Researcher: The target is a DUF538 family protein from Pentapetalae.

Target sequence: MAEKEGAIVKKGHEEGLKMALSLLEEYQLPAGLLPLADVIEVGFVKTTGYMWILQTKKVEHSFKMISKLVSYGAEITGYVEKKRIKKLKGVKAKELMLWPPVGDISVDDSPTGKIHFKSLAGITKTFPVEAFAAGQKGSRGATIKLSPCGGTSSTENCKSVDNMKSDNATATEL

Starting binder: NSPEYKEILILLKHYKAVAAERIMNIEDPDSEEGRELIAIYRKMKDALKNGASMEEMIEIMEEFFDFLEENQ

Modelled complex:
């Protein structure tokens, strides 16, 4: 576990999710890029950019604006830098009946408003960054947890769905 | 025969080409990584030649995806 040396670690859903959102903001990535559900732990090594995320189970999230289903595994790792995540593991974007792994996500330095998802097999898909704004909850994610702290378990999946708006990423209805 | 089968077949041909290109760029094809990649490529070739089921083609491509994630 040498990659984790010197990491800042936050445990539990509230603190872990807060850290993940903070990292996205700091590195100028869209706040809705990582729609995590039941976070166990988030770690980050500032010197290398190494990040890991543990959640209780895989989450499938539908990005409605672009009609794309993306799978977020129980363990997600990658190297975060300004406007980019490299060597990404644990994120897969559905294509037909297949789940090619996403290896790289990048936002253009110029104000094109575009974000790029590069599969490990070399295919790049480009989308508007608005598709990944905060508050873009997938209506058909892995587990429906949109009721206030009373869904499947009264406390464990009390993700603040409507209250998870990042102050830096305005939740856009529609 | 189905539209889904034809689409999966096109994808298998595509990923077979990606695998072939990666084999051409591998430093040591006799390494464990090289042998695993070549074995996956052979499965792709055989599936196309023998008219494998859609489920079998998907399984082979998912095996390739796992290989890529482990060796990035």
């Amino acid at each position: 576990m040498a990659e984790k040396e010197g990491a800042i670690v936050k445990k539990g859903h509230e603190e872990g999710l807060k850290m993940a959102l903070s990292l996205l903001e700091e590195y100028q990535l869209p706040a809705g890029l990582l729609p995590l559900a039941d976070v166990i732990e988030v770690g980050f090594v500032k010197t290398t950019g190494y990040m890991w995320i543990l959640q209780t189970k895989k989450v499938e999230h539908s990005f409605k604006m672009i009609s794309k289903l993306v799978s977020y595994g129980a363990e997600i790792t990658g190297y975060v830098e300004k406007k980019r995540i490299k060597k990404l593991k644990g994120v897969k974007a559905k294509e037909l009946m297949l789940w090619p792994p996403v290896g790289d996500i990048s936002v253009d330095d110029s104000p094109t408003g575009k974000i790029h998802f590069k599969s490990l097999a070399g295919i790049t898909k480009t989308f508007p960054v608005e598709a990944f704004a905060a508050g873009q909850k997938g209506s058909r994610g892995a587990t429906i947890k949109l009721s206030p702290c009373g869904g499947t378990s009264s406390t464990e999946n009390c993700k603040s769905v409507d209250n998870m708006k990042s102050d830096n990423a305005t939740a856009t209805e529609l | 025969n189905s539209p889904e089968y034809k689409e999966i077949l096109i994808l298998l041909k595509h990923y077979k080409a990606v695998a072939a290109e990666r084999i051409m760029n591998i430093e040591d094809p006799d390494s464990e990584e090289g042998r695993e990649l070549i074995a996956i490529y052979r499965k792709m070739k055989d599936a196309l030649k023998n008219g494998a089921s859609m489920e079998e083609m998907i399984e082979i491509m998912e095996e390739f995806f796992d290989f890529l994630e482990e060796n990035q």

Modeller: Every structure here, and every effect of a sequence change, comes from computational prediction rather than measurement.

Researcher: Binder Glu62, in helix 3, rests against the target's Leu98 and hydrogen-bonds to the backbone of its Trp99. What does E62M do?

Modeller: Predicted affinity decreases. Methionine keeps no lasting contact with the target, and losing the hydrogen bond is the likely cost.

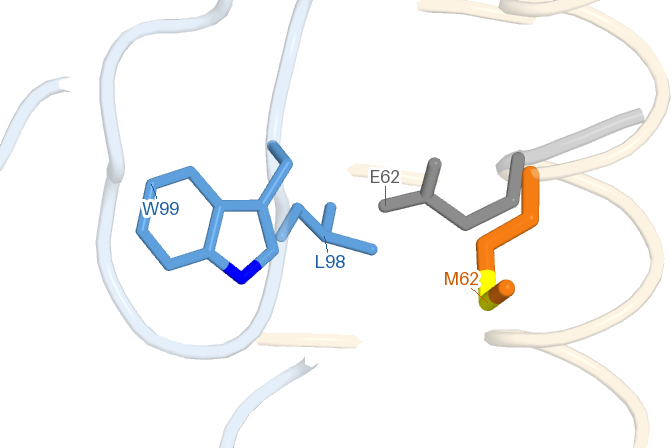
E62M beside target Leu98 and Trp99, with the old side chain gray, the new one orange and target residues blue. These views use one predicted model apiece and draw its polar contacts as dashes; the description keeps to bonds found in a majority of the models.

Researcher: On the same helix, Phe65 lies against the target loop from Leu98 to Pro101. What about F65N?

Modeller: It is predicted to improve binding, and this variant becomes the working design. Asn65 touches only Pro101. Binder His14 gains a hydrogen bond to the backbone of target Ala121, while binder Glu69 trades its contacts with Lys89, Gly90 and Leu120 for a salt bridge to Lys92. A smaller, polar residue may let the helices settle differently.

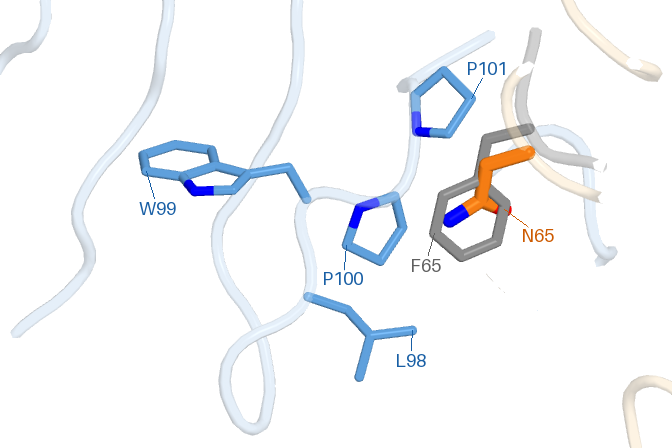
F65N with target Leu98, Trp99, Pro100 and Pro101.

Researcher: Suppose we combine E7A, I8M, E62D and L68K. Binder Glu7 and Ile8 touch target Leu96, Glu62 holds the Trp99 backbone, and Leu68 meets Leu120 and Ala121.

Modeller: Predicted affinity falls sharply, and no reliable bound arrangement emerges. Aspartate may be too short for the hydrogen bond, and lysine brings charge to a nonpolar patch, but no single change can be blamed.

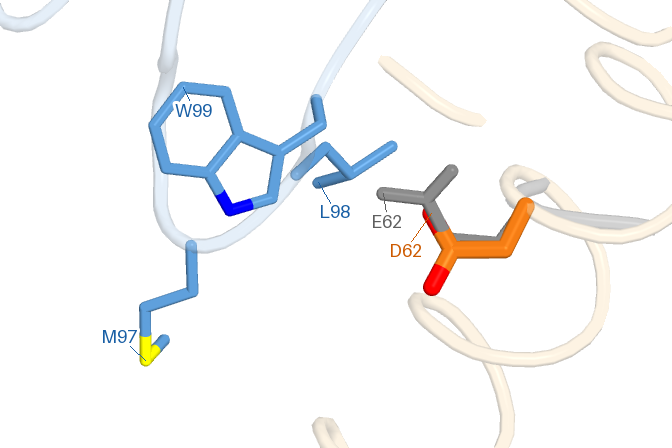
E62D near target Met97, Leu98 and Trp99, with the variant overlaid on the earlier pose.

Researcher: Binder Asn65 touches target Pro101. How does N65V fare?

Modeller: It is predicted to impair binding. Valine meets Pro100 instead and the binder shifts, gaining some contacts but losing others, including His14's hydrogen bond to target Ala121. Since asparagine outdoes both phenylalanine and valine, polarity may matter here as well as size.

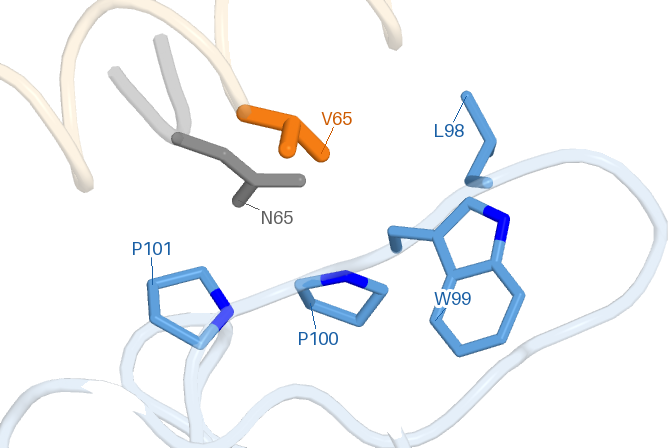
N65V with target Leu98, Trp99, Pro100 and Pro101.

Researcher: What if E62P replaces the glutamate that contacts target Leu98 and Trp99?

Modeller: Predicted affinity goes down. Proline still touches Leu98 but cannot make the hydrogen bond, and it may distort helix 3. Binder Leu11 and Ile58 also lose Leu98, and Glu7 loses Leu96.

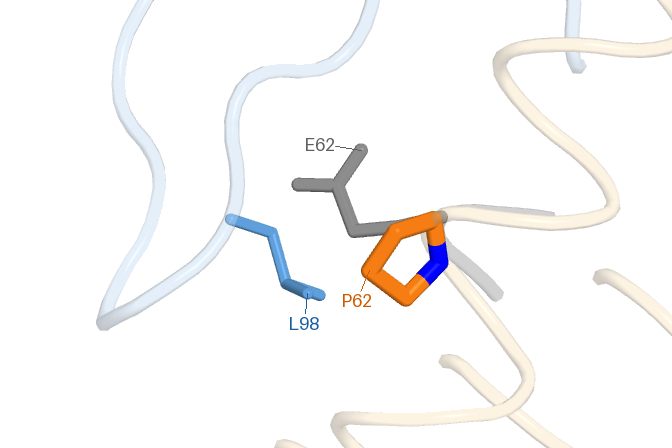
E62P beside target Leu98, with the old binder overlaid on the new pose.

Researcher: Binder Met61 also sits against target Leu98. What happens with M61Y?

Modeller: The change is predicted to be very damaging. Tyrosine keeps that contact, but binder Leu11 and Glu62 lose theirs, and the hydrogen bond to Trp99 disappears. The rigid ring probably crowds out its neighbours around Leu98.

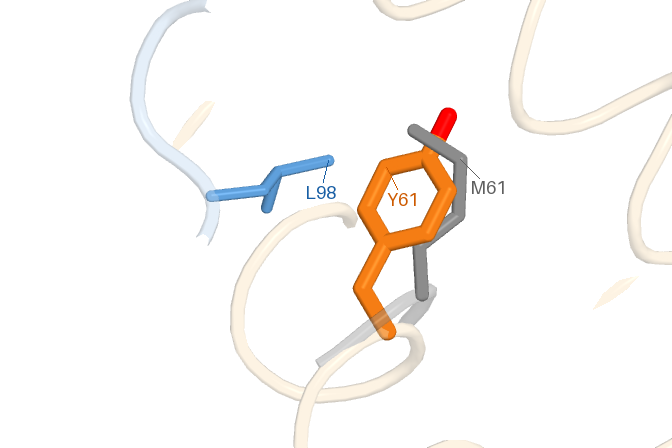
M61Y beside target Leu98.

Researcher: Consider Y15M, E62Q, E69L and Q72L together. Binder Tyr15 touches target Ala121, and Glu69 meets Lys92 and Pro101. Glu62 and Gln72 hydrogen-bond to the backbones of Trp99 and Leu88, respectively.

Modeller: A steep drop in affinity is predicted, with no trustworthy placement of the binder. Altering so many polar contacts could remove what orients it, though their separate effects are unknown.

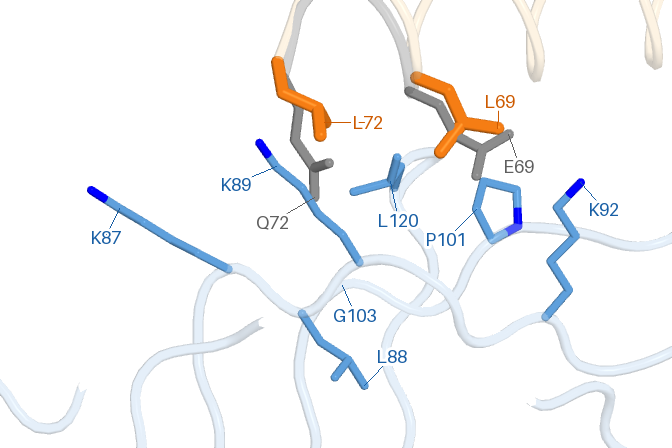
Q72L and E69L near target Leu88, Lys89, Lys92, Pro101 and Leu120.

Researcher: And Y15G alone, at the helix 1 tyrosine that touches target Ala121?

Modeller: That is predicted to impair binding. Glycine makes no persistent contact, binder Leu11 loses target Leu98, and Glu62 loses both Leu98 and Trp99. The ring may brace the wider interface, and glycine also tends to loosen helices.

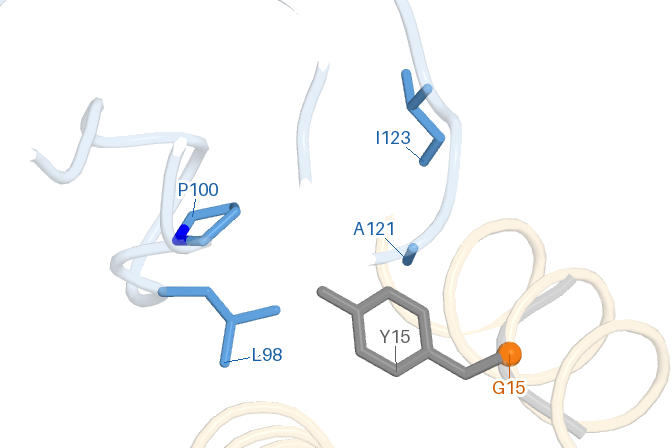
Y15G with target Leu98, Pro100, Ala121 and Ile123.

Researcher: Gln72, at the binder's tip, hydrogen-bonds to the target's Leu88 backbone and lies along Lys89 and Leu120. What does Q72G do?

Modeller: Predicted affinity decreases greatly. Those contacts vanish, and binder Glu69 slips off Pro101. Although it is the terminal residue, the glutamine seems to anchor this end of the interface.

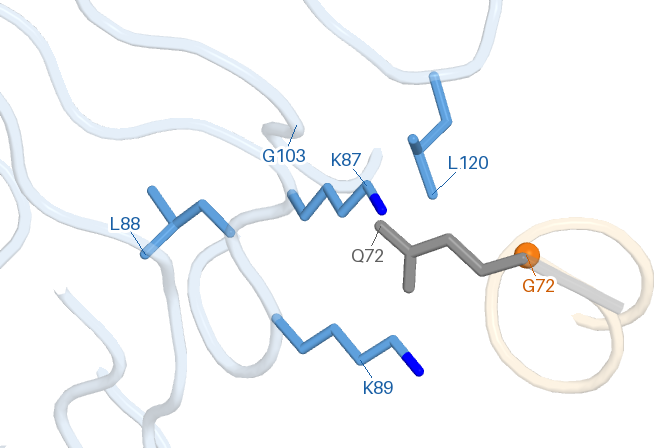
Q72G near target Lys87, Leu88, Lys89 and Leu120.

Researcher: Take E7D, H14R, M54F and E62L. Binder Glu7 touches target Leu96, His14 meets Ala121 and Ile123, Met54 touches Met97, and Glu62 contacts Leu98 and Trp99.

Modeller: The set is predicted to impair binding severely. Each position keeps a nonpolar contact, but the hydrogen bonds to Ala121 and Trp99 are gone, and Arg14 brings positive charge near target Lys125. Any of these could contribute.

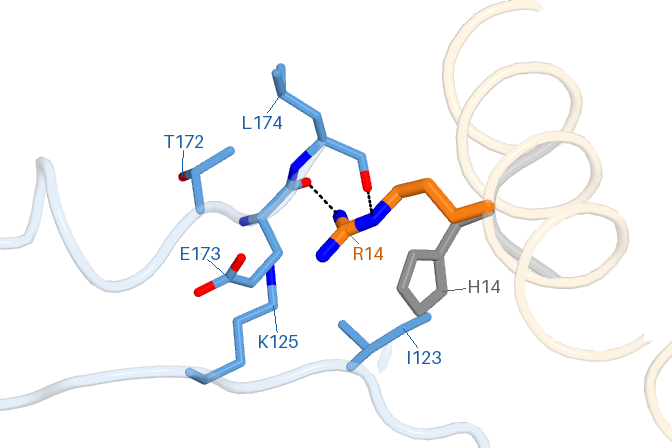
H14R near target Ile123 and Lys125, with the old binder overlaid on the new pose.

Researcher: Binder Glu7 lies against target Leu96. How does E7I compare?

Modeller: Predicted affinity decreases. Isoleucine only grazes Leu96, although binder Glu69 gains a hydrogen bond to the Gly90 backbone. Glutamate's longer, flexible side chain may simply reach the leucine better.

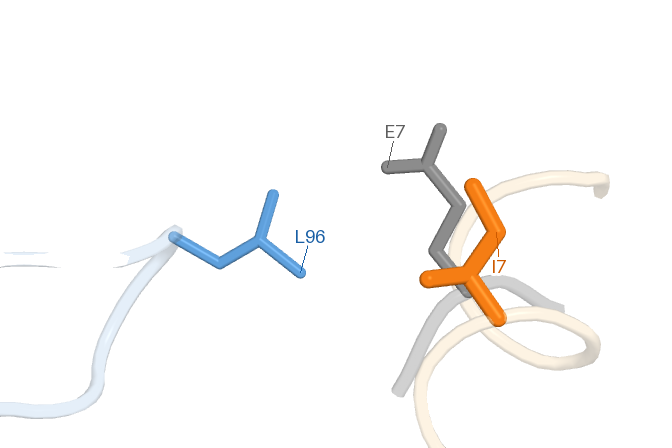
E7I beside target Leu96.

Researcher: What about L11F, M61F, L68I and E69F? Binder Leu11 and Met61 touch target Leu98, Leu68 meets Leu120 and Ala121, and Glu69 contacts Lys92 and Pro101.

Modeller: They are predicted to be highly damaging, and the binder finds no dependable position. The new rings may overfill the space around Leu98, echoing M61Y, but the other changes could matter too.

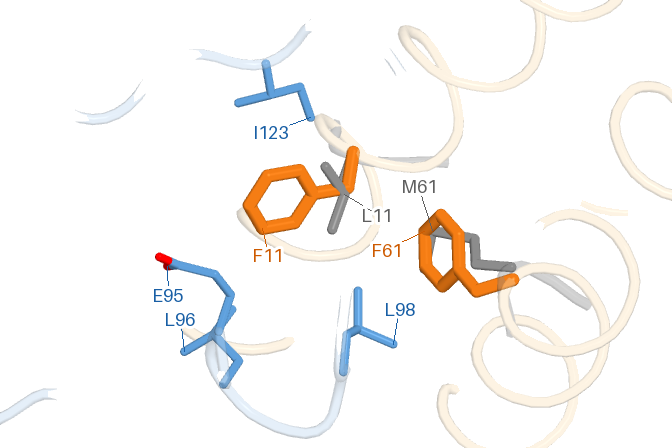
L11F and M61F with target Glu95, Leu96, Leu98 and Ile123.

Researcher: Now I10E, L11Y, I58V and M61S. Binder Ile10 has no regular partner, Leu11 and Met61 touch target Leu98, and Ile58 touches Met97 and Leu98.

Modeller: Predicted affinity increases, so all these changes enter the working design. Tyr11 spans target Glu95, Leu98 and Ile123. Val58 and Ser61 keep the earlier contacts, and Glu10 stays off the target. Binder Ile8 also gains Met97 and Leu98, and Glu4 reaches Leu96. Smaller residues on helix 3 may make room for the ring on helix 1, though credit belongs to the group.

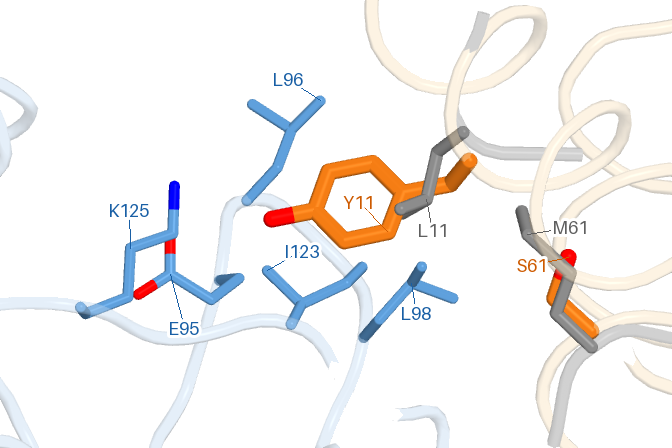
L11Y and M61S with target Glu95, Leu96, Leu98, Ile123 and Lys125.

Researcher: From there, consider I8Y, Y11R, Y15L and S61L. Binder Ile8 covers target Leu96 through Leu98, Tyr11 spans Glu95, Leu98 and Ile123, Tyr15 touches Ala121, and Ser61 touches Leu98.

Modeller: Binding is predicted to suffer badly. Arg11 forms a salt bridge with Glu95 and Tyr8 hydrogen-bonds to the Met97 backbone. However, Arg11 misses Ile123, Leu15 only brushes the target, and binder His14 loses its hydrogen bond. The new polar contacts apparently cannot make up for a poorer fit.

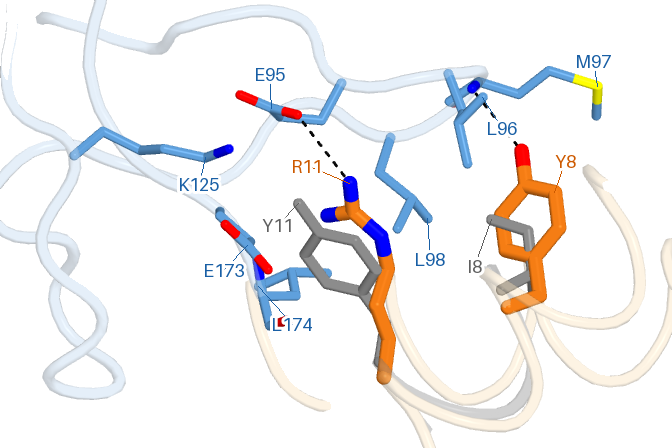
Y11R and I8Y with target Glu95, Leu96, Met97 and Leu98.

Researcher: What does Y11Q do alone, given that tyrosine's contacts with target Glu95, Leu98 and Ile123?

Modeller: It lowers predicted affinity. Glutamine retains only Leu98, and new contacts from binder Val18 and Glu69 do not compensate. This suggests the broad ring is useful for bridging the target's loop and the strand carrying Ile123.

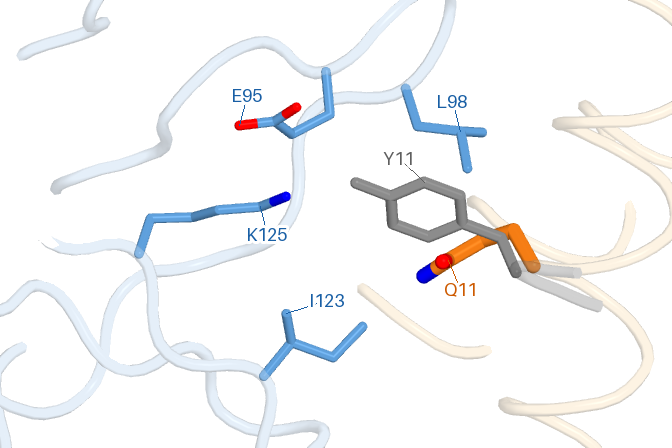
Y11Q with target Glu95, Leu98, Ile123 and Lys125.

Researcher: Binder Glu62 still meets target Leu98 and the Trp99 backbone. How about E62F?

Modeller: A large decrease in affinity is predicted. Phenylalanine touches Leu98 but offers no hydrogen bond. As with methionine and proline, a nonpolar side chain seems unable to replace that link.

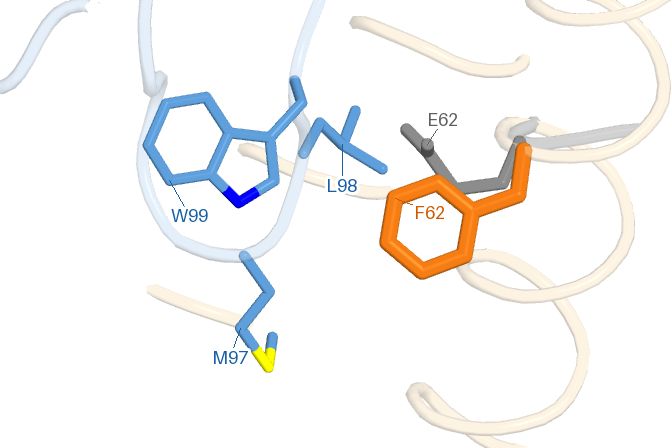
E62F near target Met97, Leu98 and Trp99, with the old binder overlaid on the new pose.

Researcher: And E4D, I8K, V58I and E62L? Binder Glu4 touches target Leu96, Ile8 covers Leu96 through Leu98, Val58 meets Met97 and Leu98, and Glu62 contacts Leu98 and Trp99.

Modeller: Together they are predicted to be strongly damaging. Asp4 falls out of contact, Lys8 and Leu62 keep only Leu98, and Ile58 matches valine's contacts. Thinner coverage of the hydrophobic loop and the missing Trp99 hydrogen bond are both plausible causes.

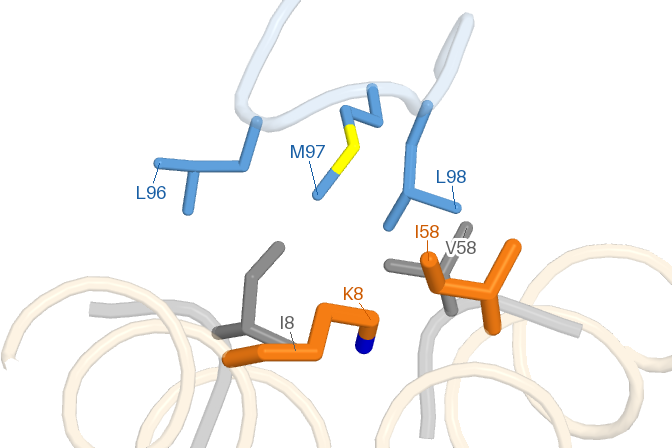
I8K and V58I with target Leu96, Met97 and Leu98.

Researcher: Binder Glu69 forms a salt bridge with target Lys92. What happens with E69Q?

Modeller: It is predicted to be tolerated, with affinity about level, and the working design keeps glutamate. Glutamine only lightly touches Lys92, Pro101 and Leu120, so the salt bridge probably adds little.

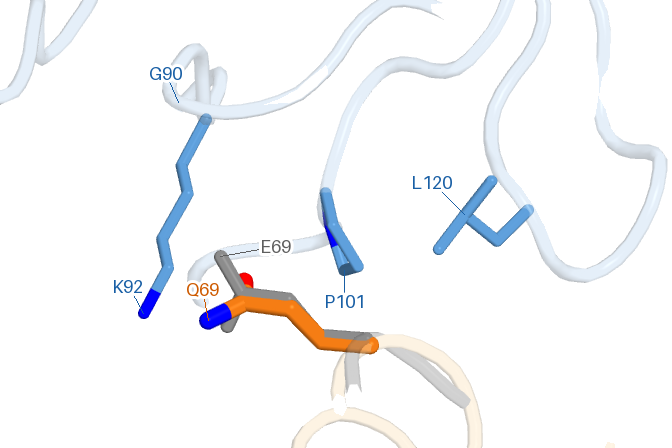
E69Q with target Gly90, Lys92, Pro101 and Leu120.

Researcher: Which design comes out best overall?

Modeller: The one carrying I10E, L11Y, I58V, M61S and F65N. Its predicted binding is far better than the starting design's, and its interface is modelled with confidence.

Final binder: NSPEYKEILEYLKHYKAVAAERIMNIEDPDSEEGRELIAIYRKMKDALKNGASMEEMVEISEEFNDFLEENQ

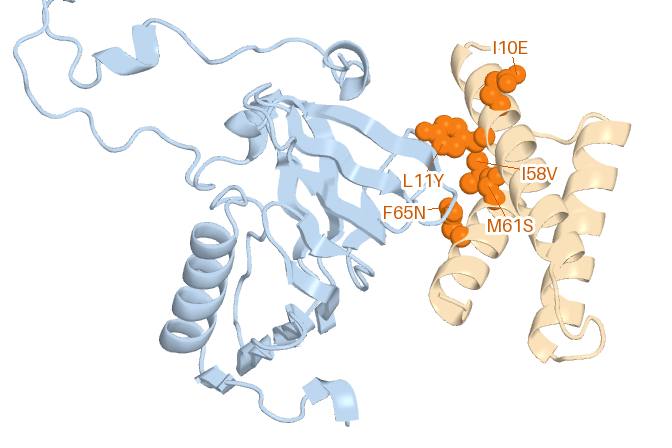
The final complex, with the target pale blue, the binder pale orange and side chains that differ from the start as orange spheres.

Researcher: So what does this target want from a binder?

Modeller: The predictions favor close coverage of its hydrophobic Leu96, Met97 and Leu98. The binder supplies this with Ile8, Tyr11, Met54 and Val58, edged by Glu4 and Glu7. A broad ring at position 11 also reaches target Ile123, alongside a small serine at 61. Binder Tyr15 and Leu68 cover the patch around target Ala121, and position 65 does best with a compact, polar asparagine.

They also favor side chains that hydrogen-bond to the target's backbone: Glu62 to Trp99, Gln72 to Leu88 and, less certainly, His14 to Ala121. The charge at binder position 69 appears optional. They disfavor nonpolar replacements at 62, a bulky ring at 61, glycine at 15 or 72, isoleucine at 7, and possibly positive charge near target Lys125.